The target is a HicB-like antitoxin of toxin-antitoxin system domain-containing protein from Burkholderiales.

Target sequence: MDIPIVIFKDEGSVYGVSVPDIQGVHSWGDTVEDALKNVKEAITCHIETLVELGEPVEIGQSKIGDLQADPQYVGGIWALVMIDLDQRDSNP

Starting antibody Fv, numbered sequentially along each chain: VH: QVQLVQSGAEVKKPGSSVKVSCKASGYSFDDYTISWVRQAPGQGLEWMGRIRPDDGDTNYAQKFQGRVTITADKSTSTAYMELSSLRSEDTAVYYCARQAASSDRDVLIDYWGQGTTVTVSS VL: QSVLTQPPSASGTPGQRVTISCSGSSSNIRFTGVNWYQQLPGTAPKLLIYDDVNRLRGVPDRFSGSKSGTSASLAISGLQSEDEADYYCAAFDISLNAGVFGGGIKLTVL

Here is the predicted structure of the unmutated complex.
């Protein structure tokens, strides 16, 4: 499934990544390419953690156009990342 | 049920070393990062470092770099933390802790050992 | 001095709402998950809230977490005497490449 993500670059820091449709996913990278790779792993690990803790897995179905209007995401670079929700799928 | 059982209390002299063990049970040991956290008397929690047991990869807080060694023995499901060149300020309770996420970029600890008191005195 | 800053203490009376703060930076709270731990006297810490807002199963609904920018908060509504404990925020710090804890806050229930 395709998951919207948003990348931010704070001054003197890394490329941080937010995942609006999945609460609690945190990721970053030294480059945009690393940030995109790392967020796929972070989403997978987060979902596995929720399952292990017995917590619900809630994934929103937002459109980037609607998310861009939210003040908390202003200034971000948007992408869609492909996530395989079969928890047995291999690493990148 | 997940358990982390630590070795008993230690009394050490300045300049010596201590090695604390942490025996894990009730889960697949290789799949979870183990962190070590200490707490001096009346003080807060202090993160020391962590190990991924599957490949032995470690990461240490800068304060402890060069004095701490964290290891894991997969055959016994046991993690170890060794702290060398002990000083009186190393007197603390030392905890091993399992991280719930498989990522080593998190401080999400879902299970704690009972703690091991290390006293450094002359 | 802690990388994550917490006030040293807070207090409340039974039934009150108390908010416990944790201040960080773009190297931690802004981009990494904030986890909250409760430590009762003489015991190991236990996880309450993970990844900013998620309540661990078995933790009462009166505990809630939030995050805004570089600051995080733990709120306790309907305060009870058993909530008297030390509370720690924790996060990964990107610049230090290490876990960090706040200095802890002693909550007293009057």

Every structure and outcome here reflects a computed prediction of the interface, not a laboratory measurement.

The first variant, with glutamine in place of light Gly33 in CDR-L1, comes out about level with the starting design. Glycine only grazes target His26, whereas glutamine lies against that residue and hydrogen-bonds to the target backbone at Gly24 and His26. Light Asp52 also meets target Gly24. The contacts do not explain why these additions bring no advantage, and the starting design remains the running best.

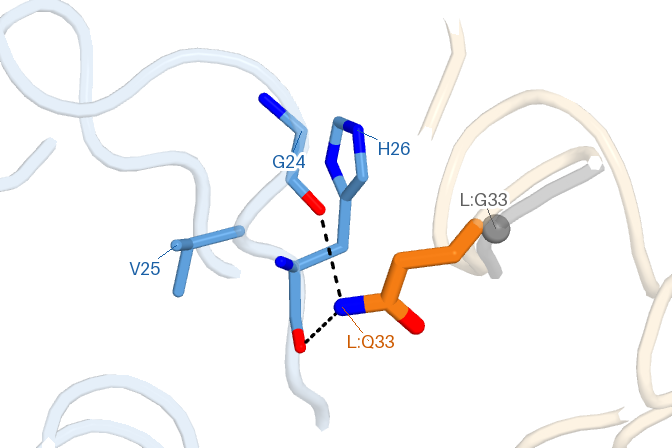
Glutamine in place of light Gly33 near target Gly24, Val25 and His26, with the old residue in gray, the new one in orange and the target in blue. Throughout, dashed lines are the polar contacts of just the one model drawn; the discussion ignores those that don't recur across predictions.

Lysine in place of heavy Tyr32 in CDR-H1 is favored by the calculation. Both side chains rest against Glu52 on a target helix, but lysine exchanges the tyrosine's hydrogen bond for a salt bridge, and this charge pairing is the likely benefit. Heavy Ser102 also gains a hydrogen bond to target Glu48, and heavy Ser103 contacts target Cys45. The variant becomes the running best.

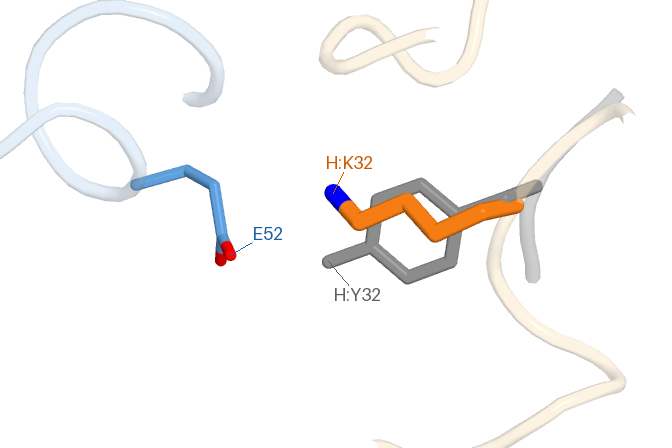
Lysine in place of heavy Tyr32, shown with target Glu52.

Aspartate in place of light Ser26, together with isoleucine in place of light Thr32, comes out far behind in the prediction. In the running best, these CDR-L1 residues hydrogen-bond to target Asp10 and lean on target Trp28, respectively. The variant cannot be placed reliably on the target. Repulsion between the new aspartate and target Asp10 is plausible, as is crowding by isoleucine, but the effects cannot be separated. Neither substitution is kept.

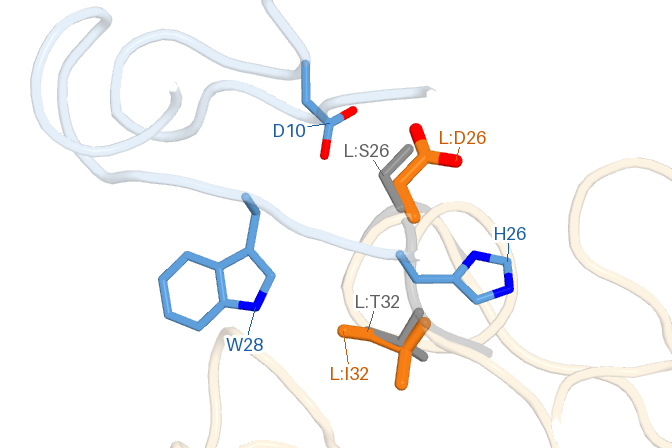
Aspartate in place of light Ser26 and isoleucine in place of light Thr32, with target Asp10, His26 and Trp28.

The calculation strongly disfavors leucine in place of light Ile94 in CDR-L3. Isoleucine sits against target Val14 and Trp28, while the leucine variant yields no dependable model of the complex. Because the side chains share their size and nonpolar character, the result suggests that this patch is sensitive to shape, and particularly to where the side chain branches. Isoleucine stays.

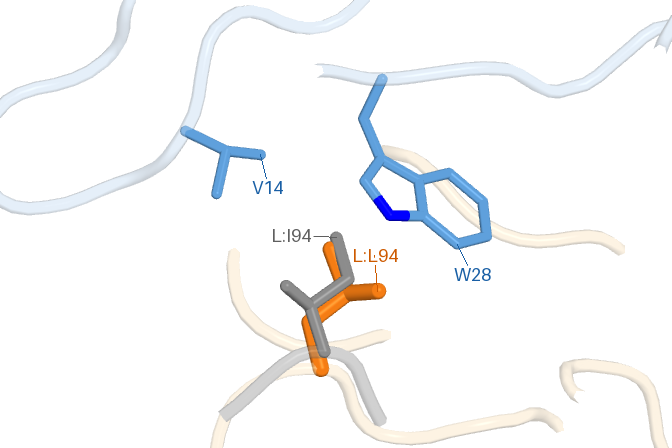
Leucine in place of light Ile94, beside target Val14 and Trp28.

A variant combining isoleucine in place of heavy Thr33 with glutamine in place of light Gly33 comes out ahead. Neither residue at the heavy position, in CDR-H1, touches the target consistently. The glutamine again extends to target His26 and hydrogen-bonds to the backbone of target Gly24. Light Asp51 gains packing against target His46, and light framework Lys67 gains a hydrogen bond to target His26. Glutamine alone made little difference in the starting design, so the gain may reflect the isoleucine, the combination or the presence of heavy Lys32. Both substitutions are carried forward.

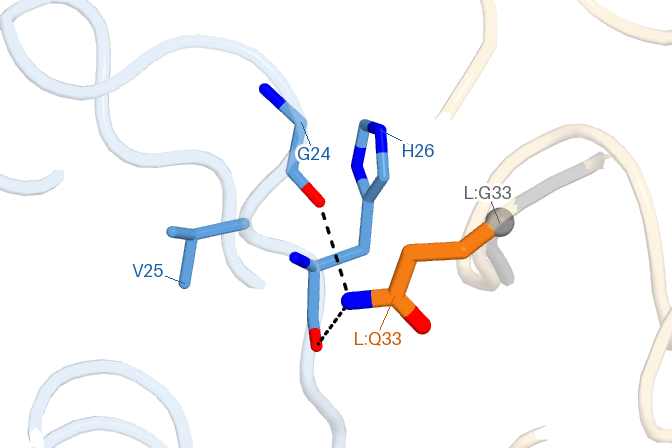
Glutamine in place of light Gly33, alongside target Gly24, Val25 and His26.

With glutamine in place of heavy Ser102 in CDR-H3 and leucine in place of light Gln33, the design falls far behind the running best. The serine had hydrogen-bonded to target Glu48 and light Gln33 to the backbone of target Gly24, but the new arrangement is too uncertain to describe. A leucine side chain cannot hydrogen-bond to backbone, which may contribute, although the heavy substitution could also be responsible. Both are dropped.

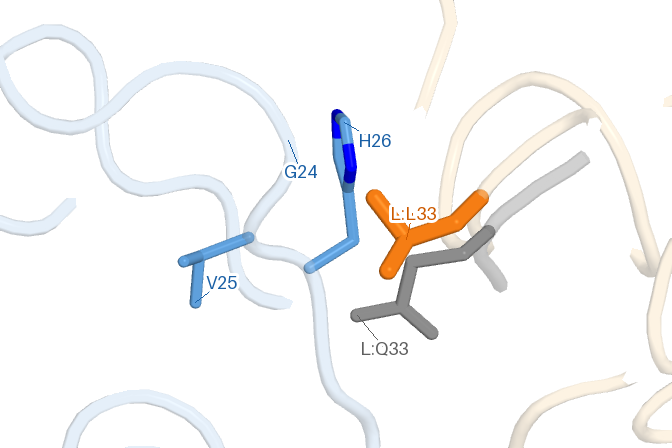
Leucine in place of light Gln33, near target Gly24, Val25 and His26.

Tyrosine in place of heavy Ala100 in CDR-H3, paired with lysine in place of light Ser26, is disfavored. Alanine touches target Leu53, and tyrosine extends that contact to target Thr49 and Glu52. Lysine replaces the serine's hydrogen bond to target Asp10 with a salt bridge. However, target Glu52 loses its packing with heavy Lys32 and its salt bridge with heavy Arg98, and heavy Ser102 no longer bonds to target Glu48. The bulky ring may displace these polar partners from the helix. The running best is unchanged.

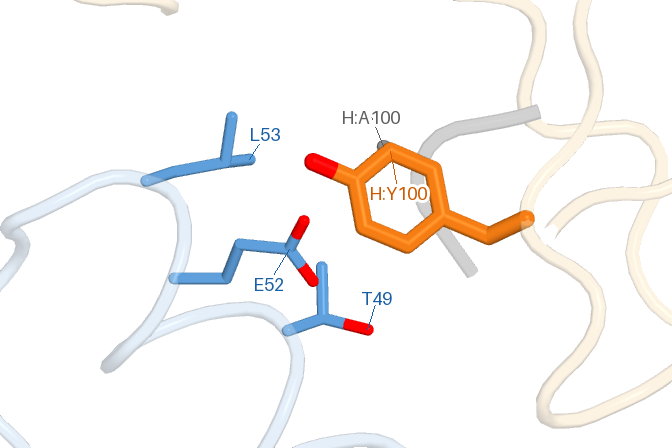
Tyrosine in place of heavy Ala100, with target Thr49, Glu52 and Leu53.

Valine in place of light Arg57 in CDR-L2 leaves the prediction essentially unchanged. Arginine only brushes target Gly54 and Glu55, and valine hydrogen-bonds to target Glu55 through its own backbone. Such a bond needs no particular side chain, which may explain the tolerance here. The substitution is not adopted.

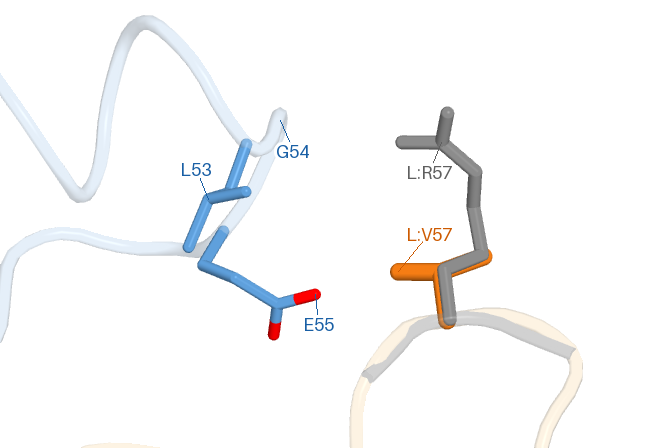
Valine in place of light Arg57, beside target Leu53, Gly54 and Glu55.

Tyrosines in place of both heavy Ser102 and light Phe31 come out behind. The heavy tyrosine gives up the hydrogen bond to target Glu48 and finds no stable partner. In CDR-L1, the light tyrosine keeps the phenylalanine's contacts with target Phe8 and Gly16 but not with Asp10. Light Ser26 and Arg30 also lose their packing against target Asp10, as does heavy Lys32 against target Glu52. The added hydroxyl may fit poorly beside the target's Asp10 loop, though either substitution could carry the cost. Neither is retained.

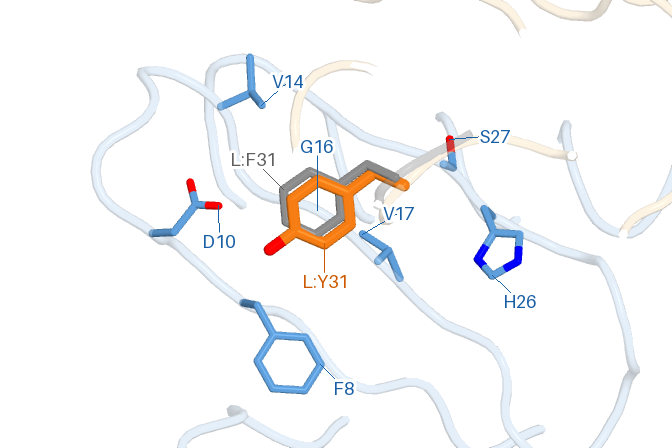
Tyrosine in place of light Phe31, among target residues including Phe8, Asp10 and Gly16.

Isoleucine in place of heavy Ser102, with asparagine in place of light Asp51 in CDR-L2, is disfavored by the calculation. Isoleucine loses the bond to target Glu48 and makes no lasting contact. Asparagine preserves the contacts with target Gly24 and His46, including the hydrogen bond to the histidine, but a backbone hydrogen bond to target Gln23 disappears. Elsewhere, packing is gained at target Gly24 and Leu53 and lost at target Asp10, Cys45 and Glu52. The lost hydrogen bonds or the removed charge may matter, and the pair is set aside.

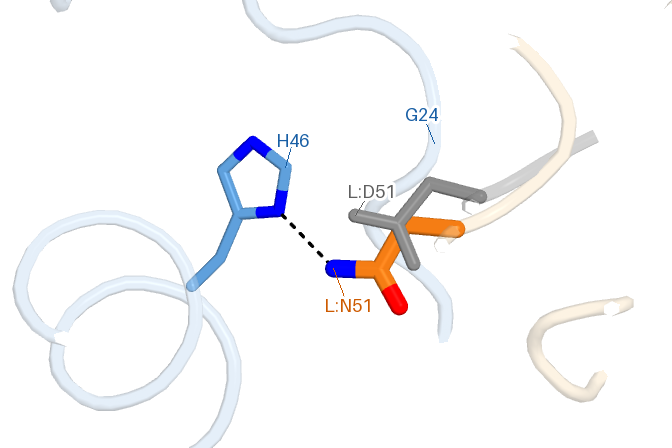
Asparagine in place of light Asp51, with target Gly24 and His46.

Tyrosine in place of light Asn54 in CDR-L2 comes out ahead in the prediction. Asparagine scarcely reaches target Gln23. Tyrosine hydrogen-bonds to that residue's backbone and settles against target Gln23, His46, Leu50 and Glu55, apparently filling space between the helix and adjacent loops. Light Tyr50, Asp52 and Leu56 gain contacts with target Thr49, Gly24 and Leu53, respectively. These gains seem to outweigh the loss of packing by heavy Lys32 and Ser103 and of the bond from heavy Ser102 to target Glu48. This variant is the new running best.

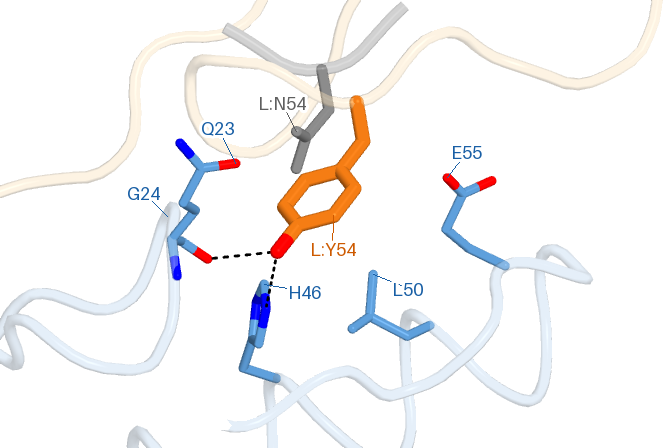
Tyrosine in place of light Asn54, with target Gln23, Gly24, His46, Leu50 and Glu55.

Lysine in place of heavy Ser102 and threonine in place of light Ser26 are together neither favored nor disfavored. Heavy Ser102 now only skims target Cys45 and Glu48, so there is probably little to lose when lysine fails to engage them. Threonine touches target Asp10 more lightly than serine does, with no evident net cost. The running best keeps both serines.

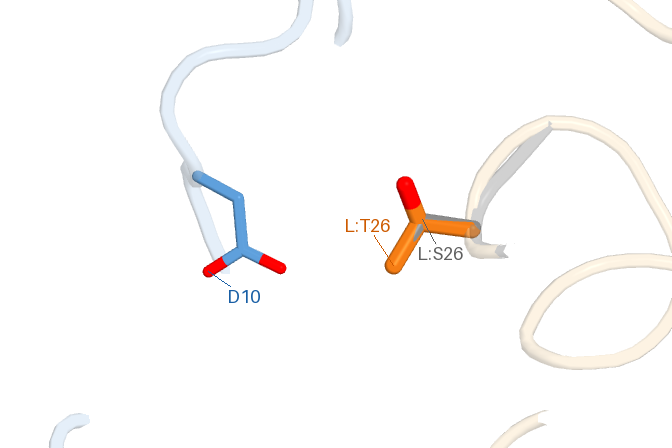
Threonine in place of light Ser26, next to target Asp10.

The variant with arginine in place of light Tyr54 comes out behind. Arginine retains the hydrogen bond to the backbone of target Gln23 and still lies against target His46 and Leu50, but it lacks the packing with target Gln23 and Glu55. The neighboring light-chain contacts that arrived with tyrosine also vanish. A broad, rigid ring appears to suit this site better than a flexible, charged chain, and tyrosine is kept.

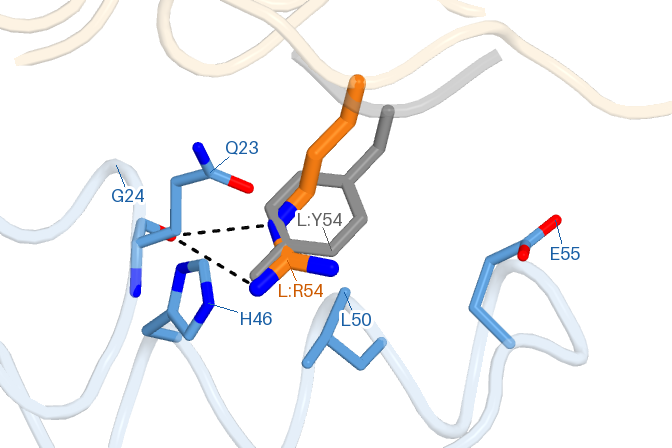
Arginine in place of light Tyr54, with target Gln23, Gly24, His46, Leu50 and Glu55.

Serine in place of heavy Arg105 in CDR-H3 is about level with the running best. Arginine lies along target Trp28 and hydrogen-bonds to its backbone, whereas serine hardly reaches it. Light Gln33 also loses its bond to the backbone of target His26, and light Tyr50 its contact with target Thr49. In possible compensation, heavy Leu108 meets target Leu53, and heavy Asp110 no longer sits near the like charge of target Glu52. Arginine remains.

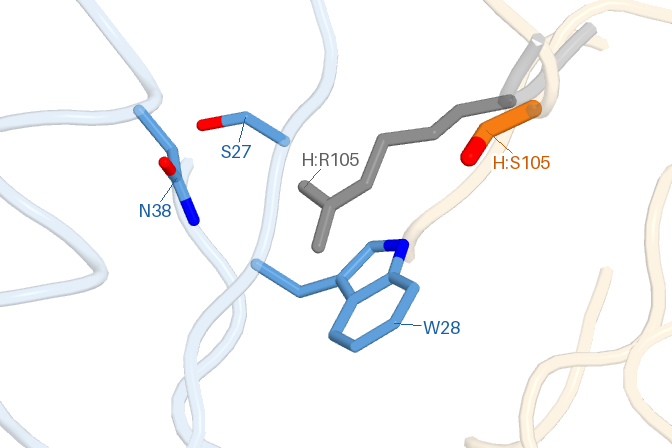
Serine in place of heavy Arg105, shown with target Ser27, Trp28 and Asn38.

Lysine in place of light Arg30, combined with glutamine in place of light Thr32, both in CDR-L1, is strongly disfavored. Arginine has only marginal contact with target Phe8 and His26, and lysine forms a salt bridge with target Asp10. Glutamine, however, trades the threonine's close fit against target Trp28 for glancing contact with that residue and His26. Hydrogen bonds from heavy Arg105 and light Gln33 to the target backbone are lost too. Disruption along this stretch probably outweighs the salt bridge, although neither substitution is tested alone. Neither is carried forward.

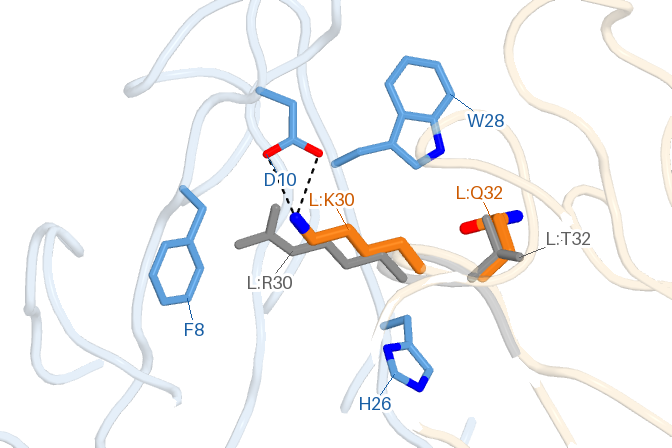
Lysine in place of light Arg30 and glutamine in place of light Thr32, with target Phe8, Asp10, His26 and Trp28.

The best design overall carries heavy Lys32, heavy Ile33, light Gln33 and light Tyr54. It comes out far ahead of the starting design, and its interface is predicted with confidence.

Final sequence: VH: QVQLVQSGAEVKKPGSSVKVSCKASGYSFDDKIISWVRQAPGQGLEWMGRIRPDDGDTNYAQKFQGRVTITADKSTSTAYMELSSLRSEDTAVYYCARQAASSDRDVLIDYWGQGTTVTVSS VL: QSVLTQPPSASGTPGQRVTISCSGSSSNIRFTQVNWYQQLPGTAPKLLIYDDVYRLRGVPDRFSGSKSGTSASLAISGLQSEDEADYYCAAFDISLNAGVFGGGIKLTVL

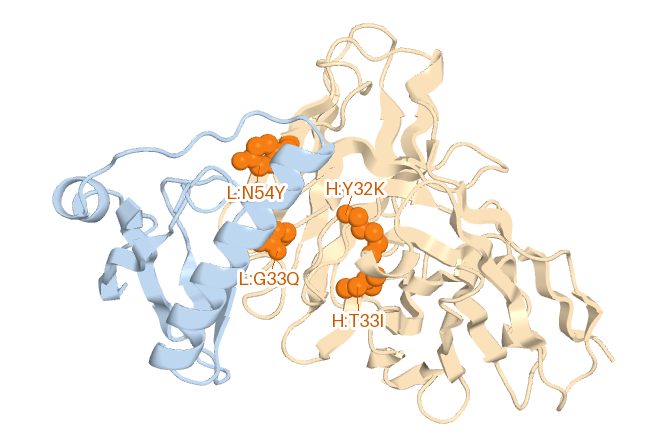
The whole final complex, with the target in pale blue, the binder in pale orange and the side chains that differ from the start as orange spheres.

Against this target, the predictions favor an interface carried mostly by the light chain. The clearest preferences, each from a single substitution, are tyrosine at light 54 beside target Gln23, His46 and Leu50, isoleucine at light 94 against target Val14 and Trp28, and lysine at heavy 32, which joins heavy Arg98 in pairing with target Glu52. Paired substitutions point less firmly to phenylalanine at light 31 on target Phe8 and Gly16, a compact threonine at light 32 on target Trp28, glutamine at light 33 for the target backbone, and aspartate at light 51 for target His46. Light Tyr50 and Phe92 supply further aromatic contact but are not varied.

The predictions disfavor leucine at light 94, arginine at light 54, and combinations that disturb CDR-L1 or crowd the partners of target Glu52, even when a new salt bridge appears. Light 57 and heavy 105 tolerate the replacements tried, as does heavy 102 once its hydrogen bond is gone. An added contact is therefore best judged by what happens to the rest of the modelled interface.